Designing a nanobody against a Burkholderiaceae URI-domain protein

A site built from helices and strands poses a mixed chemical problem: a binder must cover nonpolar side chains while leaving the polar and charged groups among them with either partners or water. The target here, a putative endonuclease containing a URI domain from Burkholderiaceae, presented such a surface. Every structure and every effect on binding described below was predicted by computation rather than measured.

Target sequence: MPADGEAPWFLYLLECEGNTIYTGITTDVERRFAQHLAGTGAKYTRSRKPIRILGWQRFDNRSEASKAEAAAKRLTSAQKRSFCVQLATEMQDASAADLA

Starting nanobody: EVQLVESGGGLVQAGGSLRLFCAASGFTGGIDSAAWLRQAPGKRREWVAYIDRGGETNYADSVRDRFTISRDNAKNTVSLQMNSLKPEDTAIYFCAAIPSDGSYYVRYGYGLYHWGQGTQVTVSS

Modelled complex:
């Protein structure tokens, strides 16, 4: 029986200057992105300015998000972009249902 | 209004070729990056080809070396050349693109990509 909290965690990928991609996890993607833009996010994004949120994926807890983060960090830049395209497809279907 | 319209789909025999086109309108700063995806009967929509702003490409293993994604920035179009077609390539093909001069904010997951309505490709054996 689960006793864990149900607060979601998110894997997220940011497109950064130099056609590079930052990968992280958070409980709030928009707030974390704002921290990166303000230079209070991560060392990587202080030296490579973030441009936009490329994609994100919801997980039930931090442990699952961390596993996904590790897997995502092993991807090449091209693979991260195609992965985010696939995520966007799934989110498009879910978001349309929510707006209805 | 931002809009993507696919064309070039149709019926083709196995071993044949087709070229799909995706025309973008309302992309004021042009196309940043684009992709083709497909949805076969009874399957989830899956990406098949991607092209970034610098022209670097990536392909799903099932289509590598048979499909070629390309872009024409002057015409705001993206195309997919499909060679050596197989019956398993039968699907609705969708174009997706990110505009260079803007994006929707990531609220409820909107705004990353704009989507076309799809074009049917049918490969007969």
């Amino acid at each position: 029986m689960p006793a864990d909290g149900e607060a979601p965690w998110f894997l997220y990928l940011l497109e950064c200057e130099g056609n590079t991609i930052y990968t992280g996890i958070t409980t709030d993607v928009e707030r974390r992105f704002a921290q990166h833009l303000a230079g209070t996010g991560a060392k990587y994004t202080r030296s490579r300015k973030p441009i936009r949120i490329l994609g994100w994926q919801r997980f039930d807890n931090r442990s699952e998000a961390s596993k996904a983060e590790a897997a995502a960090k092993r991807l090449t830049s091209a693979q991260k972009r195609s992965f985010c395209v696939q995520l966007a497809t799934e989110m498009q279907d879910a978001s349309a249902a929510d707006l209805a | 209004e931002v809009q993507l319209v696919e064309s070039g789909g149709g019926l083709v025999q196995a071993g044949g070729s087709l070229r799909l086109f995706c025309a973008a309108s309302g992309f004021t700063g042009g196309i940043d990056s684009a992709a083709w995806l497909r949805q076969a009967p009874g399957k989830r929509r899956e990406w098949v080809a991607y092209i970034d702003r610098g022209g670097e490409t990536n392909y799903a293993d099932s289509v590598r070396d048979r499909f070629t994604i390309s872009r024409d920035n002057a015409k705001n179009t993206v195309s997919l050349q499909m060679n050596s077609l197989k019956p398993e390539d039968t699907a609705i093909y969708f174009c997706a693109a990110i505009p260079s001069d803007g994006s929707y904010y990531v609220r409820y997951g909107y705004g990353l990509y704009h989507w076309g309505q799809g074009t049917q490709v049918t490969v007969s054996s």

Residues are numbered sequentially along each chain, not by an antibody scheme. In the starting model, nanobody framework residues L37, R45, W47 and W115 lay along the target helix bearing S82, V85, A88 and T89, while the CDR3 loop reached target strand residues I53, L54 and W56. Each variant was made from the best design so far and compared with it.

Variant 1. Y113W enlarged a CDR3 tyrosine that rested against target V85 and A88. The mutation was computed to be neutral and was not kept. Tryptophan covered the same two residues, although binder V106 lost touch with target I53. This helical patch apparently had room for a larger aromatic ring but offered it nothing extra.

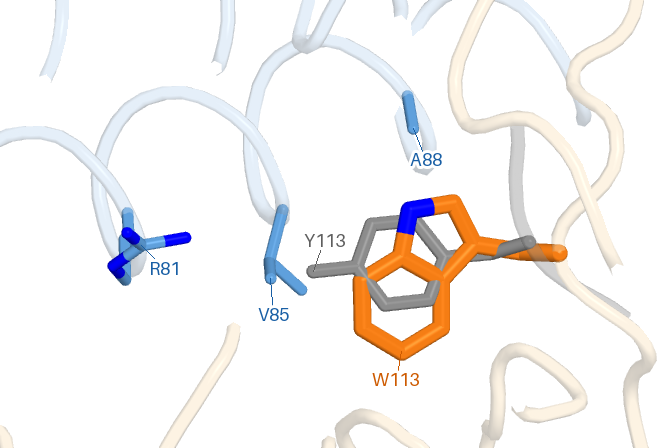
Y113W beside target R81, V85 and A88, with the old side chain in gray, the new one in orange and target residues in blue. Dashes in these pictures mark polar contacts in a single prediction; the text counts only contacts that most of the models share.

Variant 2. Y113H put a smaller, more polar ring in place of the same tyrosine over target V85 and A88. In silico it underperformed the starting design by a wide margin. No reliable bound arrangement emerged, so the idea that histidine covered this nonpolar patch poorly rests on chemistry alone.

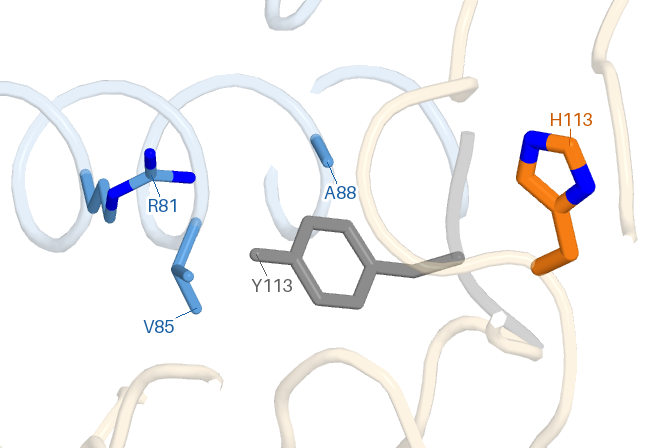
Y113H with target R81, V85 and A88.

Variant 3. R107G removed a CDR3 arginine side chain that only grazed target E30. Computed performance was essentially unchanged, and the arginine stayed. Glycine made no lasting contact, and binder V106 and Y110 parted from target W56 and S95, respectively. Despite their opposite charges, the arginine and glutamate probably contributed little as a pair.

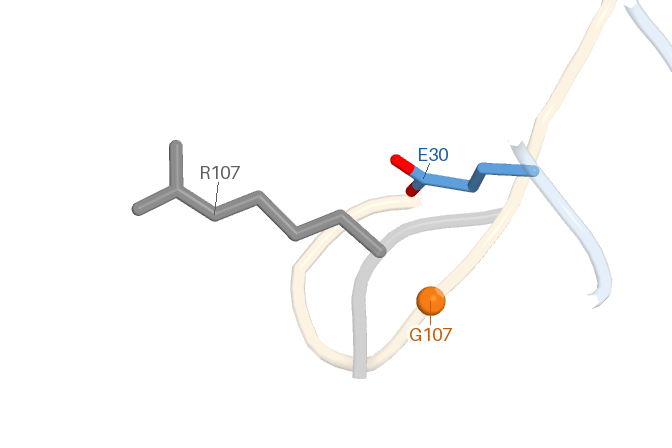
R107G with target E30.

Variant 4. L112I moved the branch point of a CDR3 side chain that lay against target L54. The variant performed on a par with the start in silico and was set aside. Isoleucine still met L54, and binder I98 gained a contact with target R52. Either isomer seemed to supply enough nonpolar bulk.

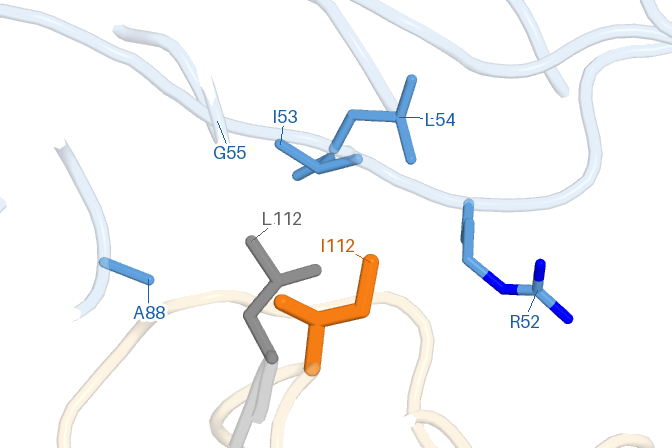
L112I among target R52, I53, L54, G55 and A88.

Variant 5. Y110P exchanged a CDR3 tyrosine that touched target S95 for proline. It strongly outperformed the start in silico and became the best design so far. Proline settled against A88 and M91 of the target helix, while binder Y104 and Y108 gained contacts with target I51 and I53, respectively. In exchange, binder V106 left target I53 and W56, and binder L37 left target V85. Proline offers a compact nonpolar ring and restricts the backbone, so it may have both fitted the helix and favored a loop shape that brought other tyrosines to the strand.

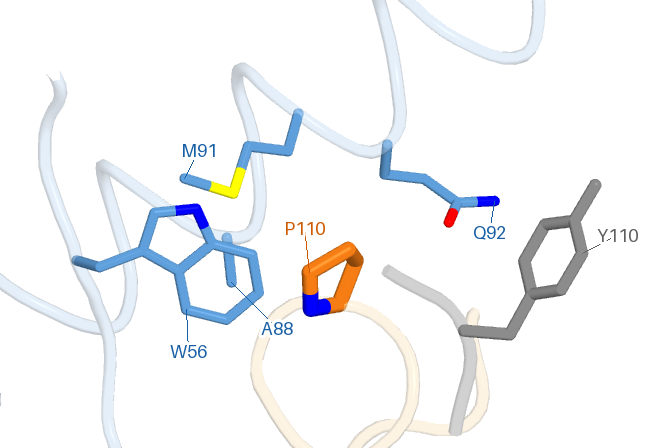
Y110P with target W56, A88, M91 and Q92, the old binder superimposed on the new pose.

Variant 6. With P110 now in place, I98S shortened a CDR3 isoleucine that leaned on target R52 and gave it a hydroxyl. The mutation was computed to be unfavorable. Serine formed a hydrogen bond to R52, but binder P110 lost its contact with target A88. Arginine has a nonpolar stem as well as a charged tip, and the new bond probably did not repay the lost packing.

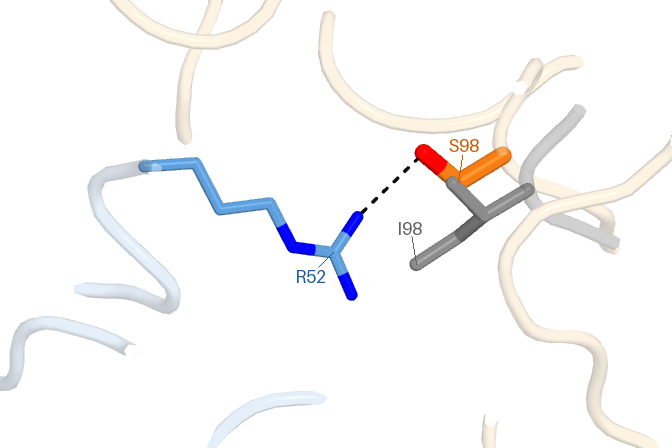
I98S with target R52.

Variant 7. L112P introduced proline where leucine now touched both R52 and L54 of the target. This variant underperformed the best design so far in silico. Proline kept both partners, yet binder Y108 came away from target I53 and W56. A backbone constraint at this position may have displaced a neighboring part of the loop.

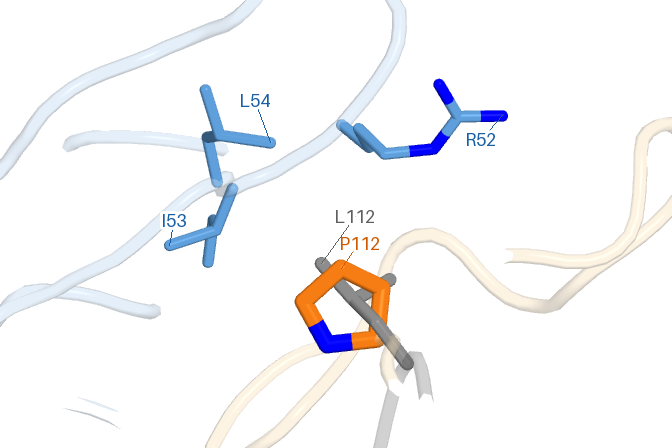
L112P beside target R52, I53 and L54.

Variant 8. Y113M replaced the aromatic ring over target V85 and A88 with a flexible nonpolar chain. The computed effect was strongly unfavorable. The nanobody could not be placed with confidence, leaving no contacts to interpret, but the result suggested that nonpolar character alone was insufficient here.

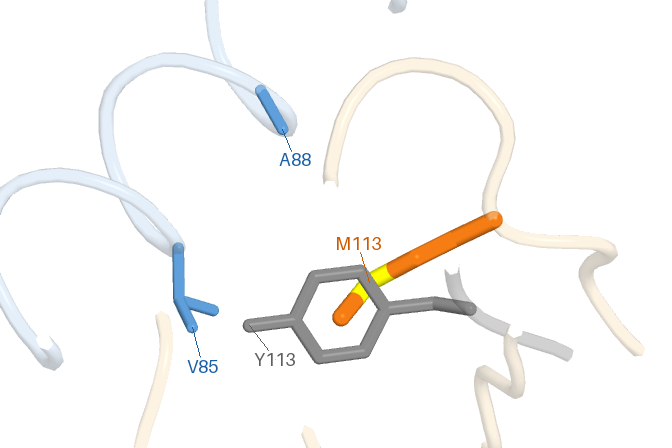
Y113M with target V85 and A88.

Variant 9. I98L swapped the isoleucine against target R52 for its isomer. It underperformed severely in silico. Leucine merely brushed target R52 and L54, and binder Y108 lost its hold on target I53 and W56. Shape seemed to matter at this position: leucine may have disturbed the fit of the loop without even the hydrogen bond that serine had offered.

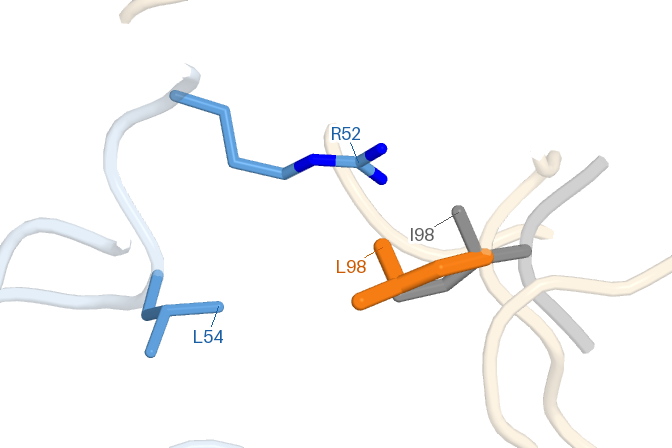
I98L with target R52 and L54.

Variant 10. N58Y enlarged a CDR2 asparagine that touched target A78 and hydrogen-bonded to target S82. This mutation was computed to be highly unfavorable. Tyrosine still reached A78, but the bond to S82 disappeared, as did the contact between binder P110 and target A88. The short amide probably matched the distance to the serine in a way the long ring could not.

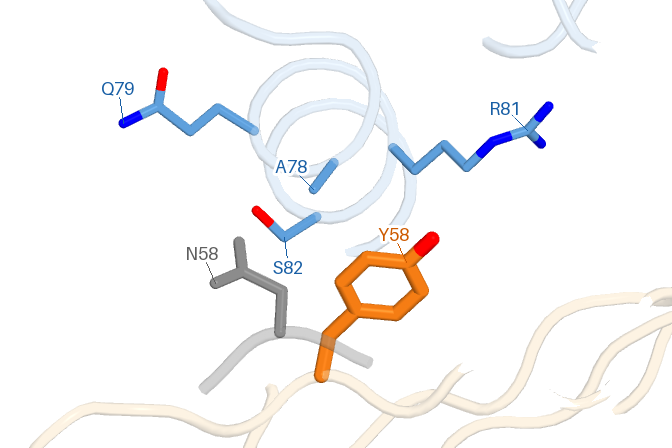
N58Y near target A78, Q79, R81 and S82.

Variant 11. S103D placed a negative charge at a CDR3 position where serine had no persistent target contact. The variant outperformed its parent in silico and became the best design so far, carrying D103 forward with P110. Aspartate made no persistent contact either, so the contacts did not explain the gain. Effects on loop shape or longer-range electrostatics remained possibilities.

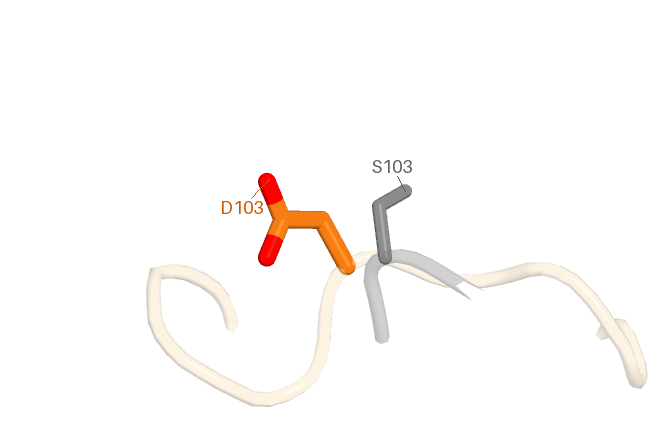
S103D, with no target residue near enough to be drawn.

Variant 12. G109L added a side chain to a CDR3 glycine whose backbone hydrogen-bonded to that of target I53. The computed result was about even, and glycine was retained. Leucine nestled among target G55, W56, L87, A88 and M91, but the backbone bond was gone. Among other shifts, binder Y104, Y105 and Y108 lost contacts with target R52, L37 and E30, respectively, and binder D32 approached the similarly charged target E15. These costs plausibly cancelled the added nonpolar burial.

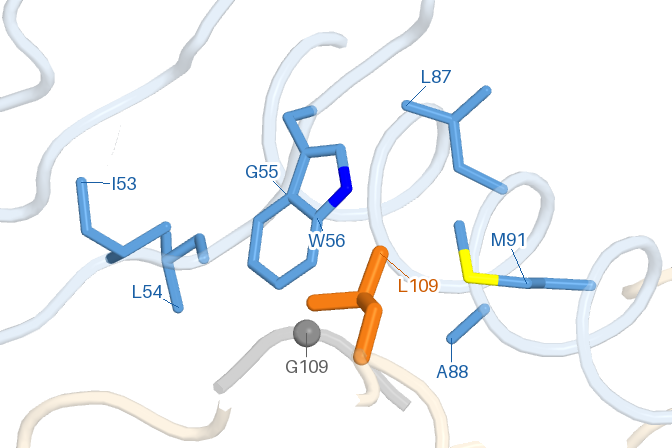
G109L among target I53, L54, G55, W56, L87, A88 and M91.

Variant 13. Y113L substituted a branched aliphatic side chain for the tyrosine on target V85 and A88. In silico it greatly underperformed the best design so far. The nanobody shifted, with leucine keeping A88, losing V85 and making a backbone hydrogen bond to target Q92. Other losses included the contact of binder L37 with target T89 and the bond from binder D52 to target N19. Taken with tryptophan, histidine and methionine, leucine pointed to a need for a large aromatic face here.

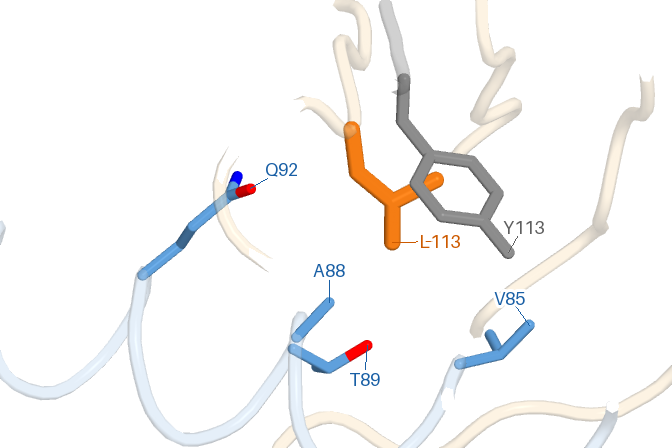
Y113L with target V85, A88, T89 and Q92.

Variant 14. L112A trimmed the leucine lying across target R52 and L54 to a methyl group. The truncation was computed to be very unfavorable. Alanine held neither partner, binder Y108 withdrew from target E30 and I53, and binder R45 no longer lay against target D93. Since isoleucine had been tolerated in the starting design, a bulky aliphatic group probably served both to cover the strand and to support the loop.

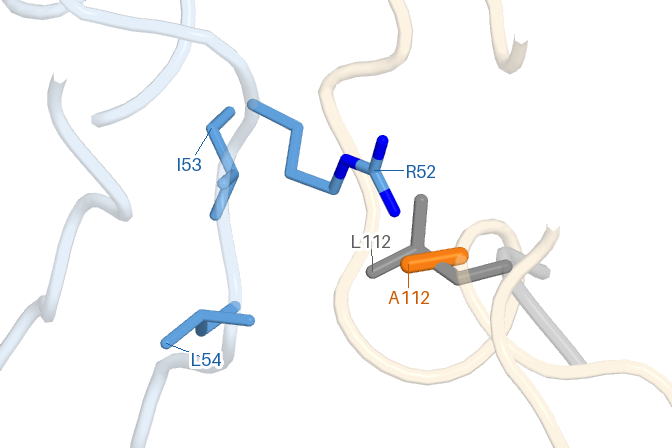
L112A beside target R52, I53 and L54.

Variant 15. N58Y was tried again, now alongside D103, replacing the asparagine that touched target A78 and bonded to target S82. It underperformed heavily in silico. The ring contacted target A78 and R81, and binder P110 reached target Q92, but the S82 bond was lost, along with that between binder D52 and target N19. A large penalty in both backgrounds strengthened the inference that this spot suited a small polar side chain.

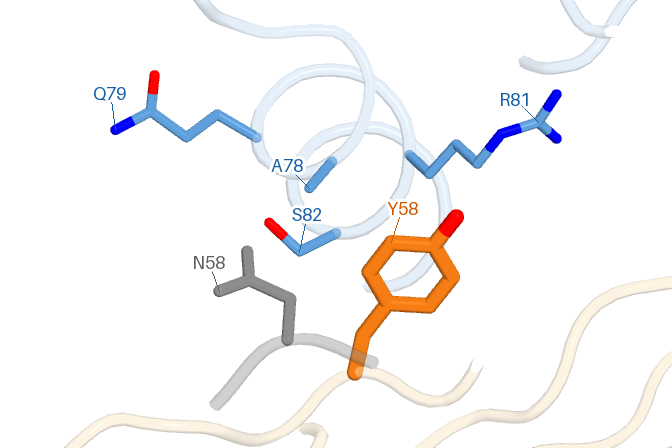
N58Y with target A78, Q79, R81 and S82.

Variant 16. D52S replaced the CDR2 aspartate that hydrogen-bonded to target N19. The mutation made no appreciable computed difference and was not adopted. Serine had no stable target contact, which suggested that the N19 bond was dispensable, perhaps because water could satisfy these groups about as well.

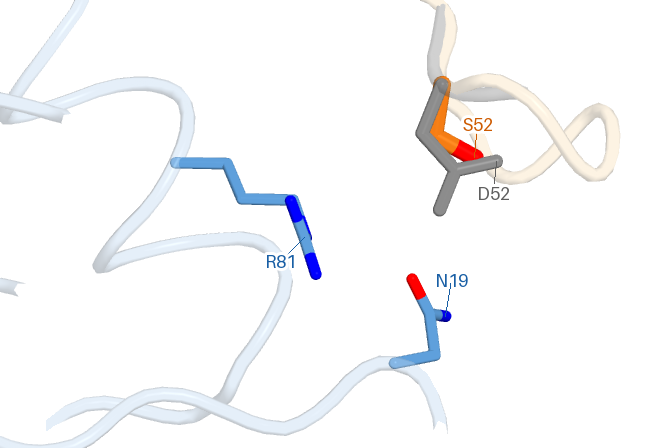
D52S with target N19 and R81.

The best design overall was variant 11, carrying Y110P and S103D. It far outperformed the starting nanobody in silico, although its interface was predicted with only moderate confidence.

Final nanobody: EVQLVESGGGLVQAGGSLRLFCAASGFTGGIDSAAWLRQAPGKRREWVAYIDRGGETNYADSVRDRFTISRDNAKNTVSLQMNSLKPEDTAIYFCAAIPSDGDYYVRYGPGLYHWGQGTQVTVSS

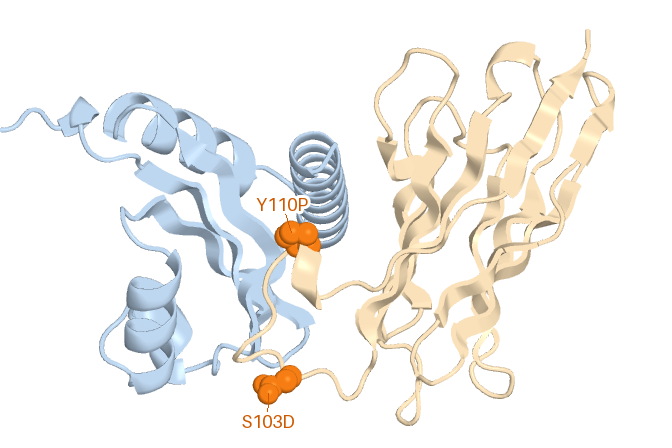
The final complex, with the target in pale blue, the nanobody in pale orange and the side chains changed by Y110P and S103D as orange spheres.

The predictions favored a binder that covered the target's helix and strands together. On the helix, they favored a large aromatic residue at binder position 113 over target V85 and A88, proline at 110 against target A88 and M91, and asparagine at 58 bonding to target S82. Binder R45, W47 and W115 also lined this helix, though none was varied. On the strands, they favored isoleucine at 98 and a bulky aliphatic residue at 112, beside target R52 and L54, with binder Y108 seated on target I53 and W56. Aspartate was preferred to serine at 103 despite making no steady contact. The changes to avoid, by these predictions, were a small ring or nonaromatic chain at 113, alanine or proline at 112, serine or leucine at 98, and tyrosine at 58.